Scientist: The target is a PilZ domain-containing protein from Brevibacillus: MDVRYLERIAEDIATRATSIVLNNQTVPIRNISRNGAAVTVRTESVKGITRVSSLRLYDEAGGLIAERQADVPVSEGQRLEFRFNFVIREGVR

The starting nanobody is: EVQLVESGGGLVQAGGSLRLSCAASGFTFSSIVFDWYRQAPGKQRVVVASIDSDGSTDYSNSVKGRFTISRDNAKNTVYLQMNSLKPEDTAVYYCAAGVPTKRRIQEEYWGQGTQVTVSS

Co-folded model of the target and the binder:
Amino acid sequence: MDVRYLERIAEDIATRATSIVLNNQTVPIRNISRNGAAVTVRTESVKGITRVSSLRLYDEAGGLIAERQADVPVSEGQRLEFRFNFVIREGVR
Amino acid sequence: EVQLVESGGGLVQAGGSLRLSCAASGFTFSSIVFDWYRQAPGKQRVVVASIDSDGSTDYSNSVKGRFTISRDNAKNTVYLQMNSLKPEDTAVYYCAAGVPTKRRIQEEYWGQGTQVTVSS
């Protein structure tokens, strides 16, 4: 797949993404940005979360865009640490 | 054309201070979130400070209490005041901004980086 097309997919995801769930908790999105085929979702910080173990990204119609297991330590009240990167790449066999 | 240009890096003794600047052009400055990142030799680039459009700030634990991010909307400039510098602060420092596009998404732009070296 051409890299330019992967970048267009990333742009579409960044446009459609409206909600994110961290550790089964829906968290407000502060902003979404794109760099090439990568999308970064910045969320508000969440009380009671000190490690992000899973995340799910949803589009405007409630469709699942991505689900990922993670192991990301975060500090309660530290918005800087609540940023999550998604890279669009061609699947492997 | 969107441009971010860092300046103010240099060589400084441990315990000293530096002030980094990021001059921004080619977009409406006041509505943008700015980040400072750093990349130490052989390590991945990590975020150290962020300032939102409302002026609210966030810092990594490694720099909290020593670094201060600020913005001057009249000069289209973001600053990073770095105090009580340590040898482990040695890195290339990058300014980054997410600039809105016509599709309601942000395109992320990076400056070229400025070297900060802290000697013991």

Colleague: Every structure and outcome here is a computed view of the interface, with nothing measured at the bench.

Scientist: With each chain numbered sequentially, the first round makes Ser50→Tyr in the binder's CDR2 and Arg103→Gly in CDR3. What happens?

Colleague: Ser50 grazes target Leu80 and Arg83, while Arg103 has no consistent partner. The predicted effect is strongly negative, so the starting design remains the current lead. The variant cannot be placed reliably on the target. Tyrosine may be too bulky here, or glycine may loosen the loop.

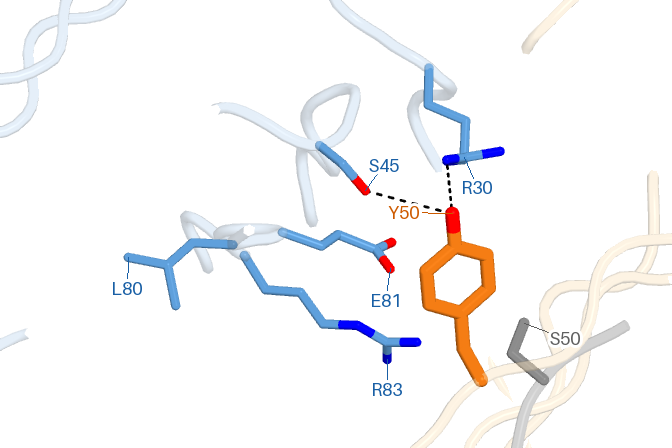
Ser50→Tyr is shown with the old side chain in gray, the new one in orange, and target residues, including Leu80 and Arg83, in blue. Throughout, dashed lines are the polar contacts of just the one model drawn; the discussion ignores those that don't recur across predictions.

Scientist: What about Val33→Thr in CDR1 with Glu108→Thr in CDR3?

Colleague: Val33 lightly touches target Asn31. Glu108 forms a salt bridge with target Arg42, and its backbone hydrogen-bonds to target Arg34 and Asn35. The pair is predicted to be deleterious and is dropped. No dependable pose emerges, possibly because threonine is too short and lacks the charge to replace that bridge, though either mutation could contribute.

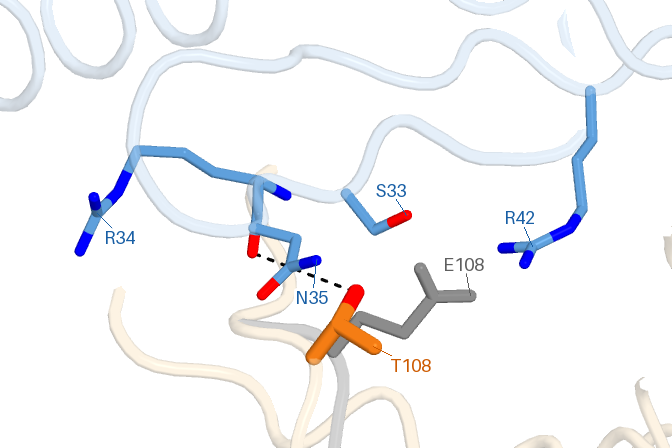
Glu108→Thr is shown with target Arg34, Asn35 and Arg42.

Scientist: And Arg104→Tyr with Glu107→Trp, both in CDR3?

Colleague: Arg104 just reaches target Thr15, while Glu107 rests against target Arg34 and forms a salt bridge with it. This has a large negative predicted effect, and the lead stands. The binding geometry becomes uncertain. Losing the charge pair could be responsible, as could fitting two large rings into the loop.

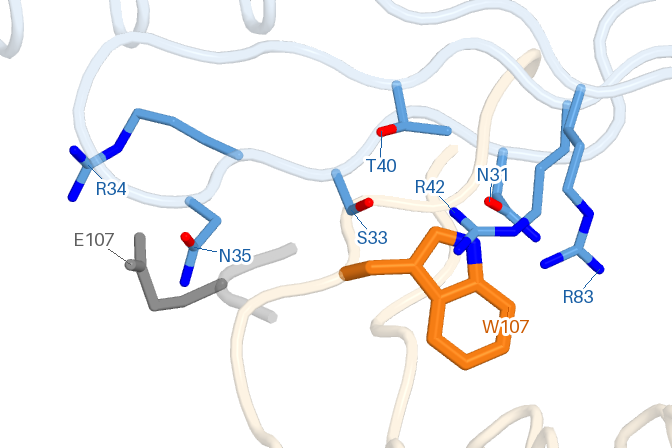
Glu107→Trp is laid onto the earlier design's pose, with target Arg34, Asn35 and Arg42.

Scientist: How do Gln106→Val and Glu108→Asn fare in the same loop?

Colleague: Gln106 lies against target Ser33, Glu108 pairs with target Arg42, and both make backbone-to-backbone hydrogen bonds with target Arg34. The combination is predicted to be highly deleterious and is set aside. There is no trustworthy pose to inspect. Asparagine removes the negative charge, and branched valine might disturb the backbone pairing, since side chains influence a loop's shape.

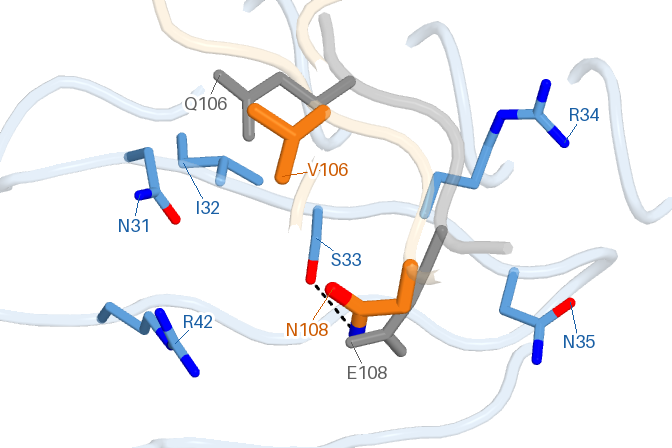
Gln106→Val and Glu108→Asn appear with target Ser33, Arg34 and Arg42.

Scientist: What do Val33→Asp in CDR1 and Ser56→Ala in CDR2 do?

Colleague: Val33 has only its faint contact with target Asn31, and Ser56 hydrogen-bonds to target Arg79. The predicted effect is positive, and this becomes the current lead. Asp33 still only grazes Asn31, and Ala56 has no lasting contact. Binder Asp58 trades packing against target Arg79 for hydrogen bonds to the backbones of Arg79 and Leu80. Binder Gln106 gains contact with target Asn31, while binder Ile105 loses target Glu11. Extra negative charge may suit this arginine-rich surface, but neither mutation can be credited alone.

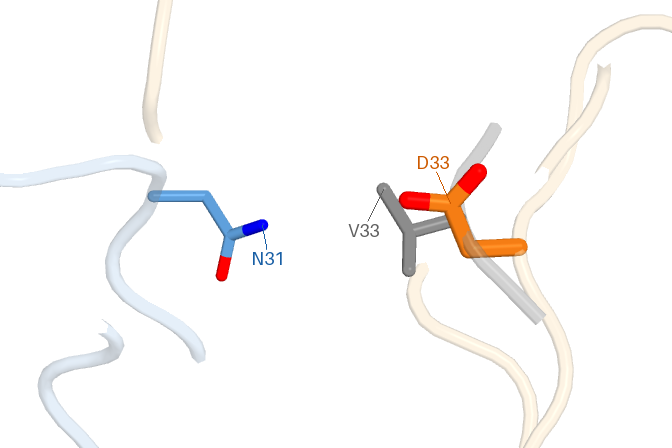
Val33→Asp is shown with target Asn31.

Scientist: What happens with Ile105→Tyr in CDR3?

Colleague: Ile105 sits against Ala14 and Thr15 on a target helix. The mutation is predicted to be strongly beneficial and joins the lead. Tyr105 keeps those contacts, adds packing against target Glu11 and Arg34, and hydrogen-bonds to Glu11. Binder Arg103 now leans on target Thr15, although Asp58 loses its two bonds to the target backbone. The ring probably fills the space between the helix and Arg34, with the hydroxyl providing a polar anchor.

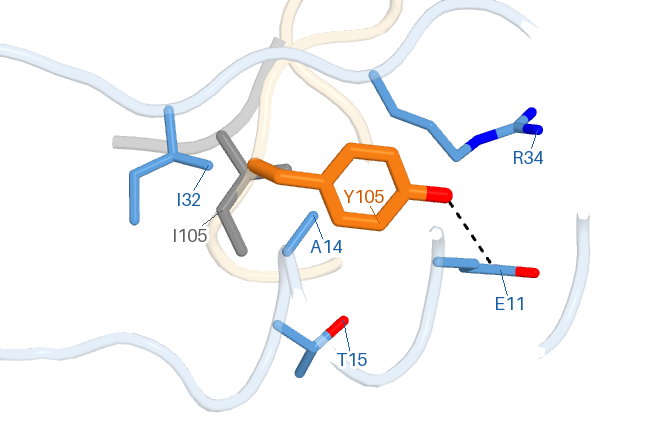
Ile105→Tyr appears with target Glu11, Ala14, Thr15 and Arg34.

Scientist: And Glu107→Arg together with Glu108→Ser?

Colleague: These glutamates form salt bridges with target Arg34 and Arg42, respectively. The predicted effect is sharply negative, so both stay. No convincing complex results. The likely problem is electrostatic: two acids disappear and a positive charge arrives beside the target's arginines.

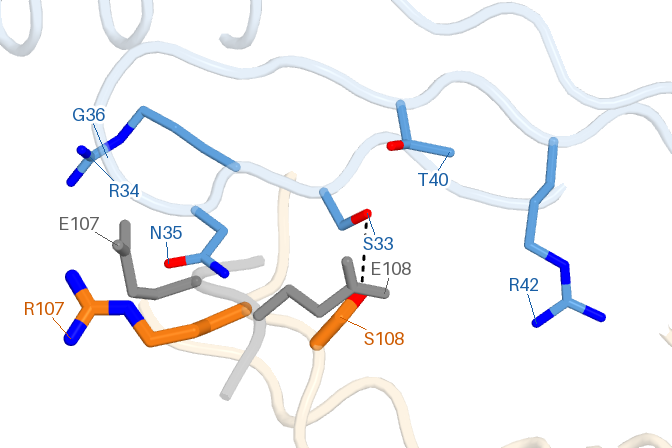
Glu107→Arg and Glu108→Ser are shown with target Arg34, Asn35 and Arg42.

Scientist: What does Tyr105→Gln do?

Colleague: Tyr105 hydrogen-bonds to target Glu11 and nestles among Glu11, Ala14, Thr15 and Arg34. Glutamine is predicted to be very deleterious, and the lead keeps tyrosine. Gln105 only brushes target Ala14, Thr15 and Ile32. Binder Arg103 and Arg104 lose contacts with Thr15, and binder Asn61 loses a hydrogen bond to target Gln78, though bonds to the target backbone appear at Ile32 and Leu80. A flexible polar side chain apparently cannot replace the ring's broad surface.

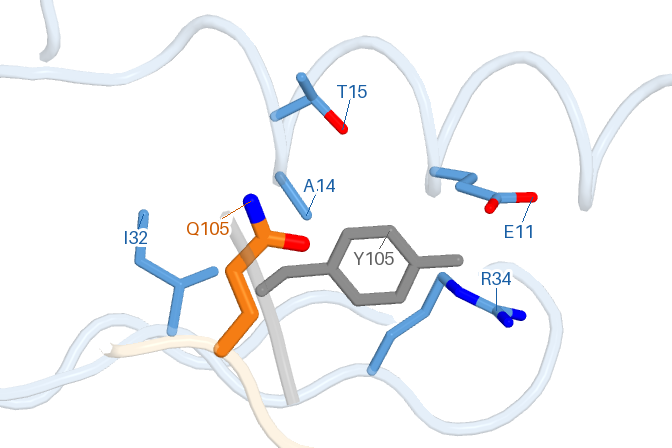
Tyr105→Gln appears with target Glu11, Ala14, Thr15 and Ile32.

Scientist: How about Asp58→Ile in CDR2 with Tyr105→Phe?

Colleague: Asp58 forms a salt bridge with target Arg79 and touches Leu80, while Tyr105 links target Glu11 and Arg34. A strongly negative effect is predicted, and neither mutation is kept. The pose is unresolved. A charge and a hydroxyl vanish together, so this round cannot separate their costs.

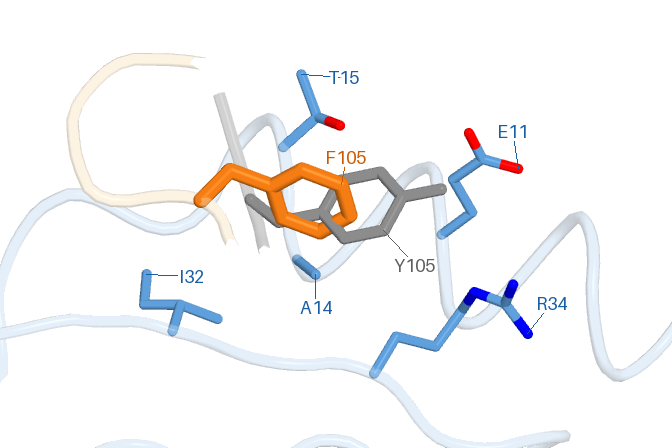
Tyr105→Phe, from the double mutant, is shown with target Glu11, Ala14 and Arg34.

Scientist: And Tyr105→Phe alone?

Colleague: Tyrosine supplies both packing and the hydrogen bond to target Glu11. This mutation is also predicted to be highly deleterious, leaving the lead unchanged. Phe105 still meets target Glu11, Ala14 and Arg34, but the hydrogen bond is gone, and neither it nor binder Arg103 packs against target Thr15. Binder Lys64 gains a bond to target Gln78. Since only the hydroxyl is removed, that group seems central, perhaps by seating the ring and its loop.

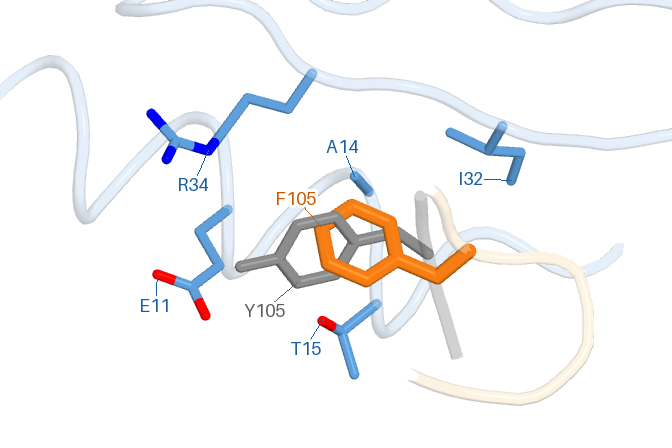
Tyr105→Phe is shown with target Glu11, Ala14, Thr15 and Arg34.

Scientist: What comes of Arg103→His with Arg104→Tyr?

Colleague: Both arginines hydrogen-bond to target Thr15, Arg104 to its backbone, and Arg103 also packs against it. The predicted effect is large and negative, so the pair is discarded. The variant has no well-defined placement. Rings may fit poorly where flexible side chains approach the helix, but the blame cannot be divided.

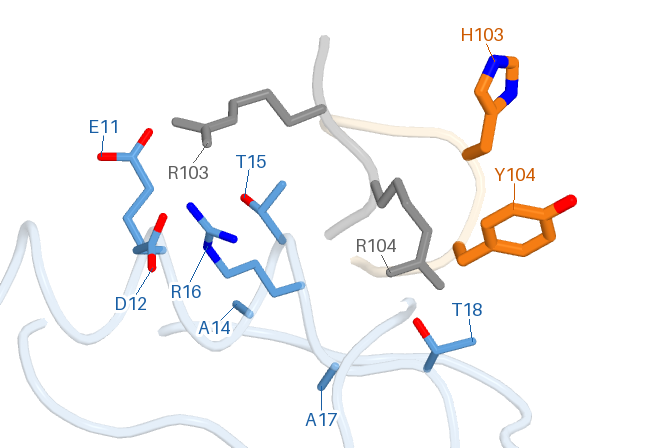
Arg103→His and Arg104→Tyr are laid onto the earlier design's pose, with target Glu11, Thr15 and Arg16.

Scientist: What about the binder's Ile32→Thr in CDR1 and Tyr59→Leu in CDR2?

Colleague: Ile32 makes no regular contact, and Tyr59 hydrogen-bonds through its backbone to target Gln78. Together the mutations are predicted to be beneficial, and both enter the current lead. Thr32 likewise has no partner, and Leu59 keeps the backbone bond, so the contacts do not explain the gain.

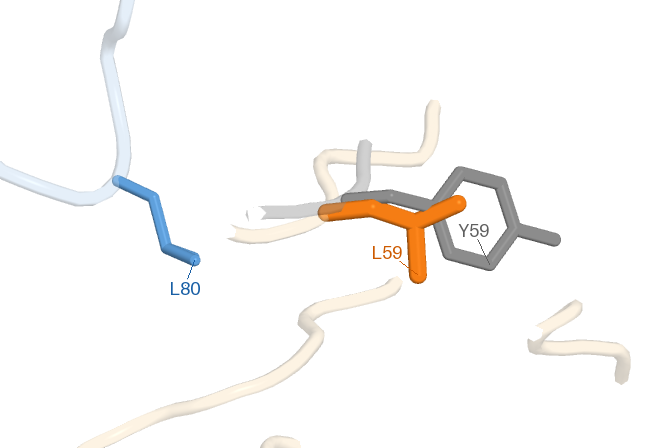
Tyr59→Leu appears with target Leu80.

Scientist: How does Ser50→Asn fare?

Colleague: Ser50 skims target Leu80 and Arg83. The change is predicted to be neutral and is not carried forward. Asn50 touches the same pair just as lightly, suggesting room for a modest polar side chain that adds little.

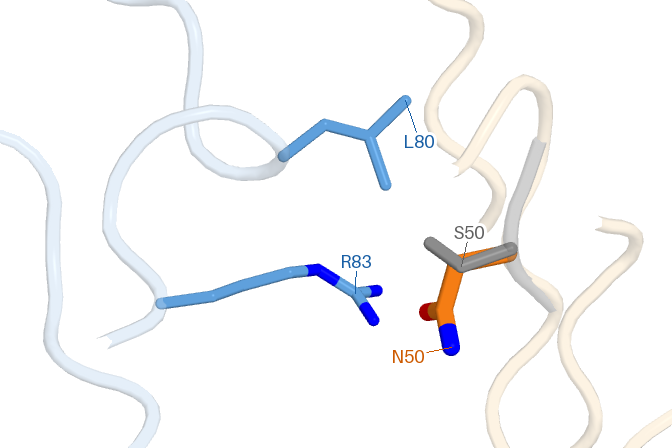
Ser50→Asn is shown with target Leu80 and Arg83.

Scientist: And Asp58→Trp with Tyr105→Ile?

Colleague: Asp58 lies against target Arg79 and Leu80, pairing with the arginine's charge, and Tyr105 bonds to target Glu11. The predicted effect is heavily negative, and the lead holds. The binder shifts: Trp58 hydrogen-bonds to target Ser45 and rests on Arg79, while Ile105 touches only target Glu11 and Ala14. Binder Asp35 and Tyr37 leave target Arg83 for other partners. Weakening two separate anchors plausibly lets the whole interface slide.

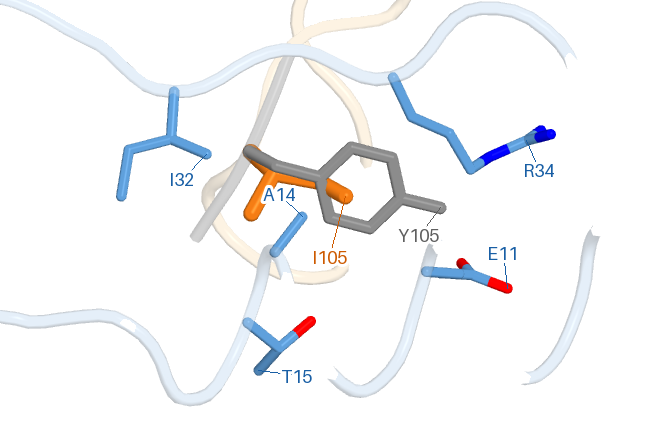
Tyr105→Ile appears with target Glu11, Ala14, Thr15 and Arg34.

Scientist: What does Asp35→Gln in CDR1 do?

Colleague: Asp35 forms salt bridges with Arg42 and Arg83 on the target's strands. The mutation is predicted to be deleterious, so aspartate stays. Gln35 scarcely reaches either arginine, which suggests that this site needs a negative charge that a neutral amide cannot supply.

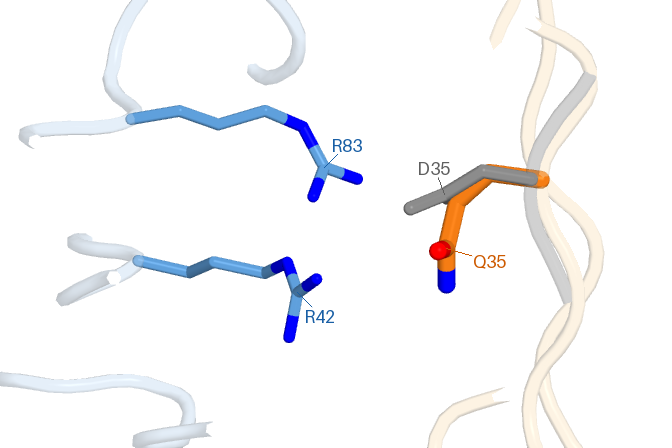
Asp35→Gln is shown with target Arg42 and Arg83.

Scientist: What about Asp35→Trp with Tyr105→Arg?

Colleague: Asp35 holds those two target arginines, and Tyr105 spans the target's Glu11 helix and Arg34. This pair is predicted to be severely deleterious and is not adopted. In a shifted pose, Trp35 lies against target Arg42 and bonds to Glu81. Arg105 forms a salt bridge with target Glu11, bonds to Thr15, and touches Ala14 and Ile32. However, binder framework residues Tyr37 and Val47 lose target Arg83. The new contacts seemingly cannot repay the loss of the original ones.

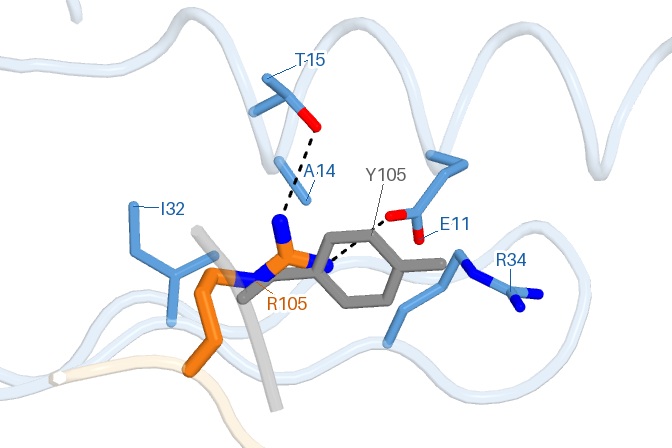
Tyr105→Arg appears with target Glu11, Ala14, Thr15 and Ile32.

Scientist: And Arg104→Gln?

Colleague: Arg104 hydrogen-bonds to the backbone of target Thr15. The predicted effect is negligible, and the lead keeps arginine. Gln104 has no persistent contact, while binder Glu108 gains packing against target Asn35. The arginine's bond therefore looks dispensable, so the losses with Arg104→Tyr more likely reflect the ring or the accompanying mutations.

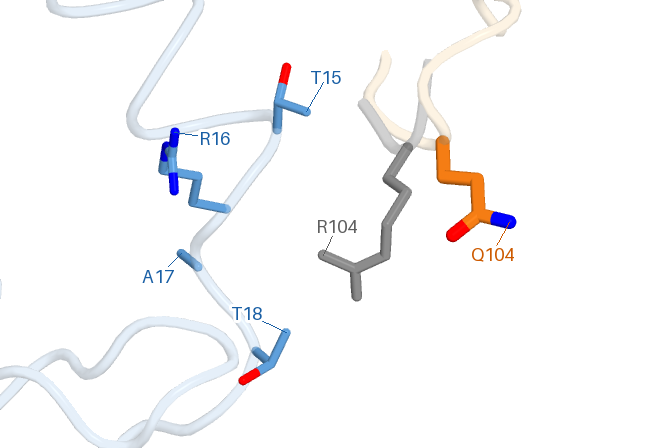
Arg104→Gln is shown with target Thr15, Arg16, Ala17 and Thr18.

Scientist: Which design is best overall?

Colleague: The current lead, carrying Ile32→Thr, Val33→Asp, Ser56→Ala, Tyr59→Leu and Ile105→Tyr, is predicted to be far better than the start, with a confidently modelled interface. Its sequence is: EVQLVESGGGLVQAGGSLRLSCAASGFTFSSTDFDWYRQAPGKQRVVVASIDSDGATDLSNSVKGRFTISRDNAKNTVYLQMNSLKPEDTAVYYCAAGVPTKRRYQEEYWGQGTQVTVSS

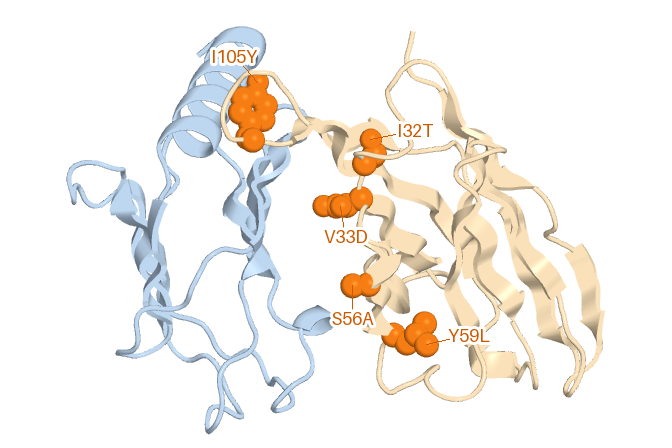
The final complex shows the target in pale blue and the binder in pale orange, with side chains that differ from the start as orange spheres.

Scientist: What does this target want from a binder?

Colleague: The predictions favor tyrosine at binder position 105, with its ring against target Ala14, Thr15 and Arg34 and its hydroxyl available to Glu11. They also favor acids facing the target's arginines: Asp35 for Arg42 and Arg83, Asp58 for Arg79, Glu107 for Arg34, and Glu108 for Arg42. Only Asp35 is changed alone, so the case for the others is less direct.

In the preferred model, binder Gln106 and Glu108 pair their backbones with the target strand around Arg34, and binder Arg103 engages target Glu11 and Thr15. Binder Tyr37, Val47, Leu59 and Asn61 hold the target stretch from Ser75 to Arg83 through hydrogen bonds and nonpolar packing. Position 50 tolerates asparagine and position 104 glutamine. The predictions argue against removing the interface acids or stripping position 105 of its ring or hydroxyl and, more tentatively, against large aromatics at binder positions 35, 50, 58, 104 and 107.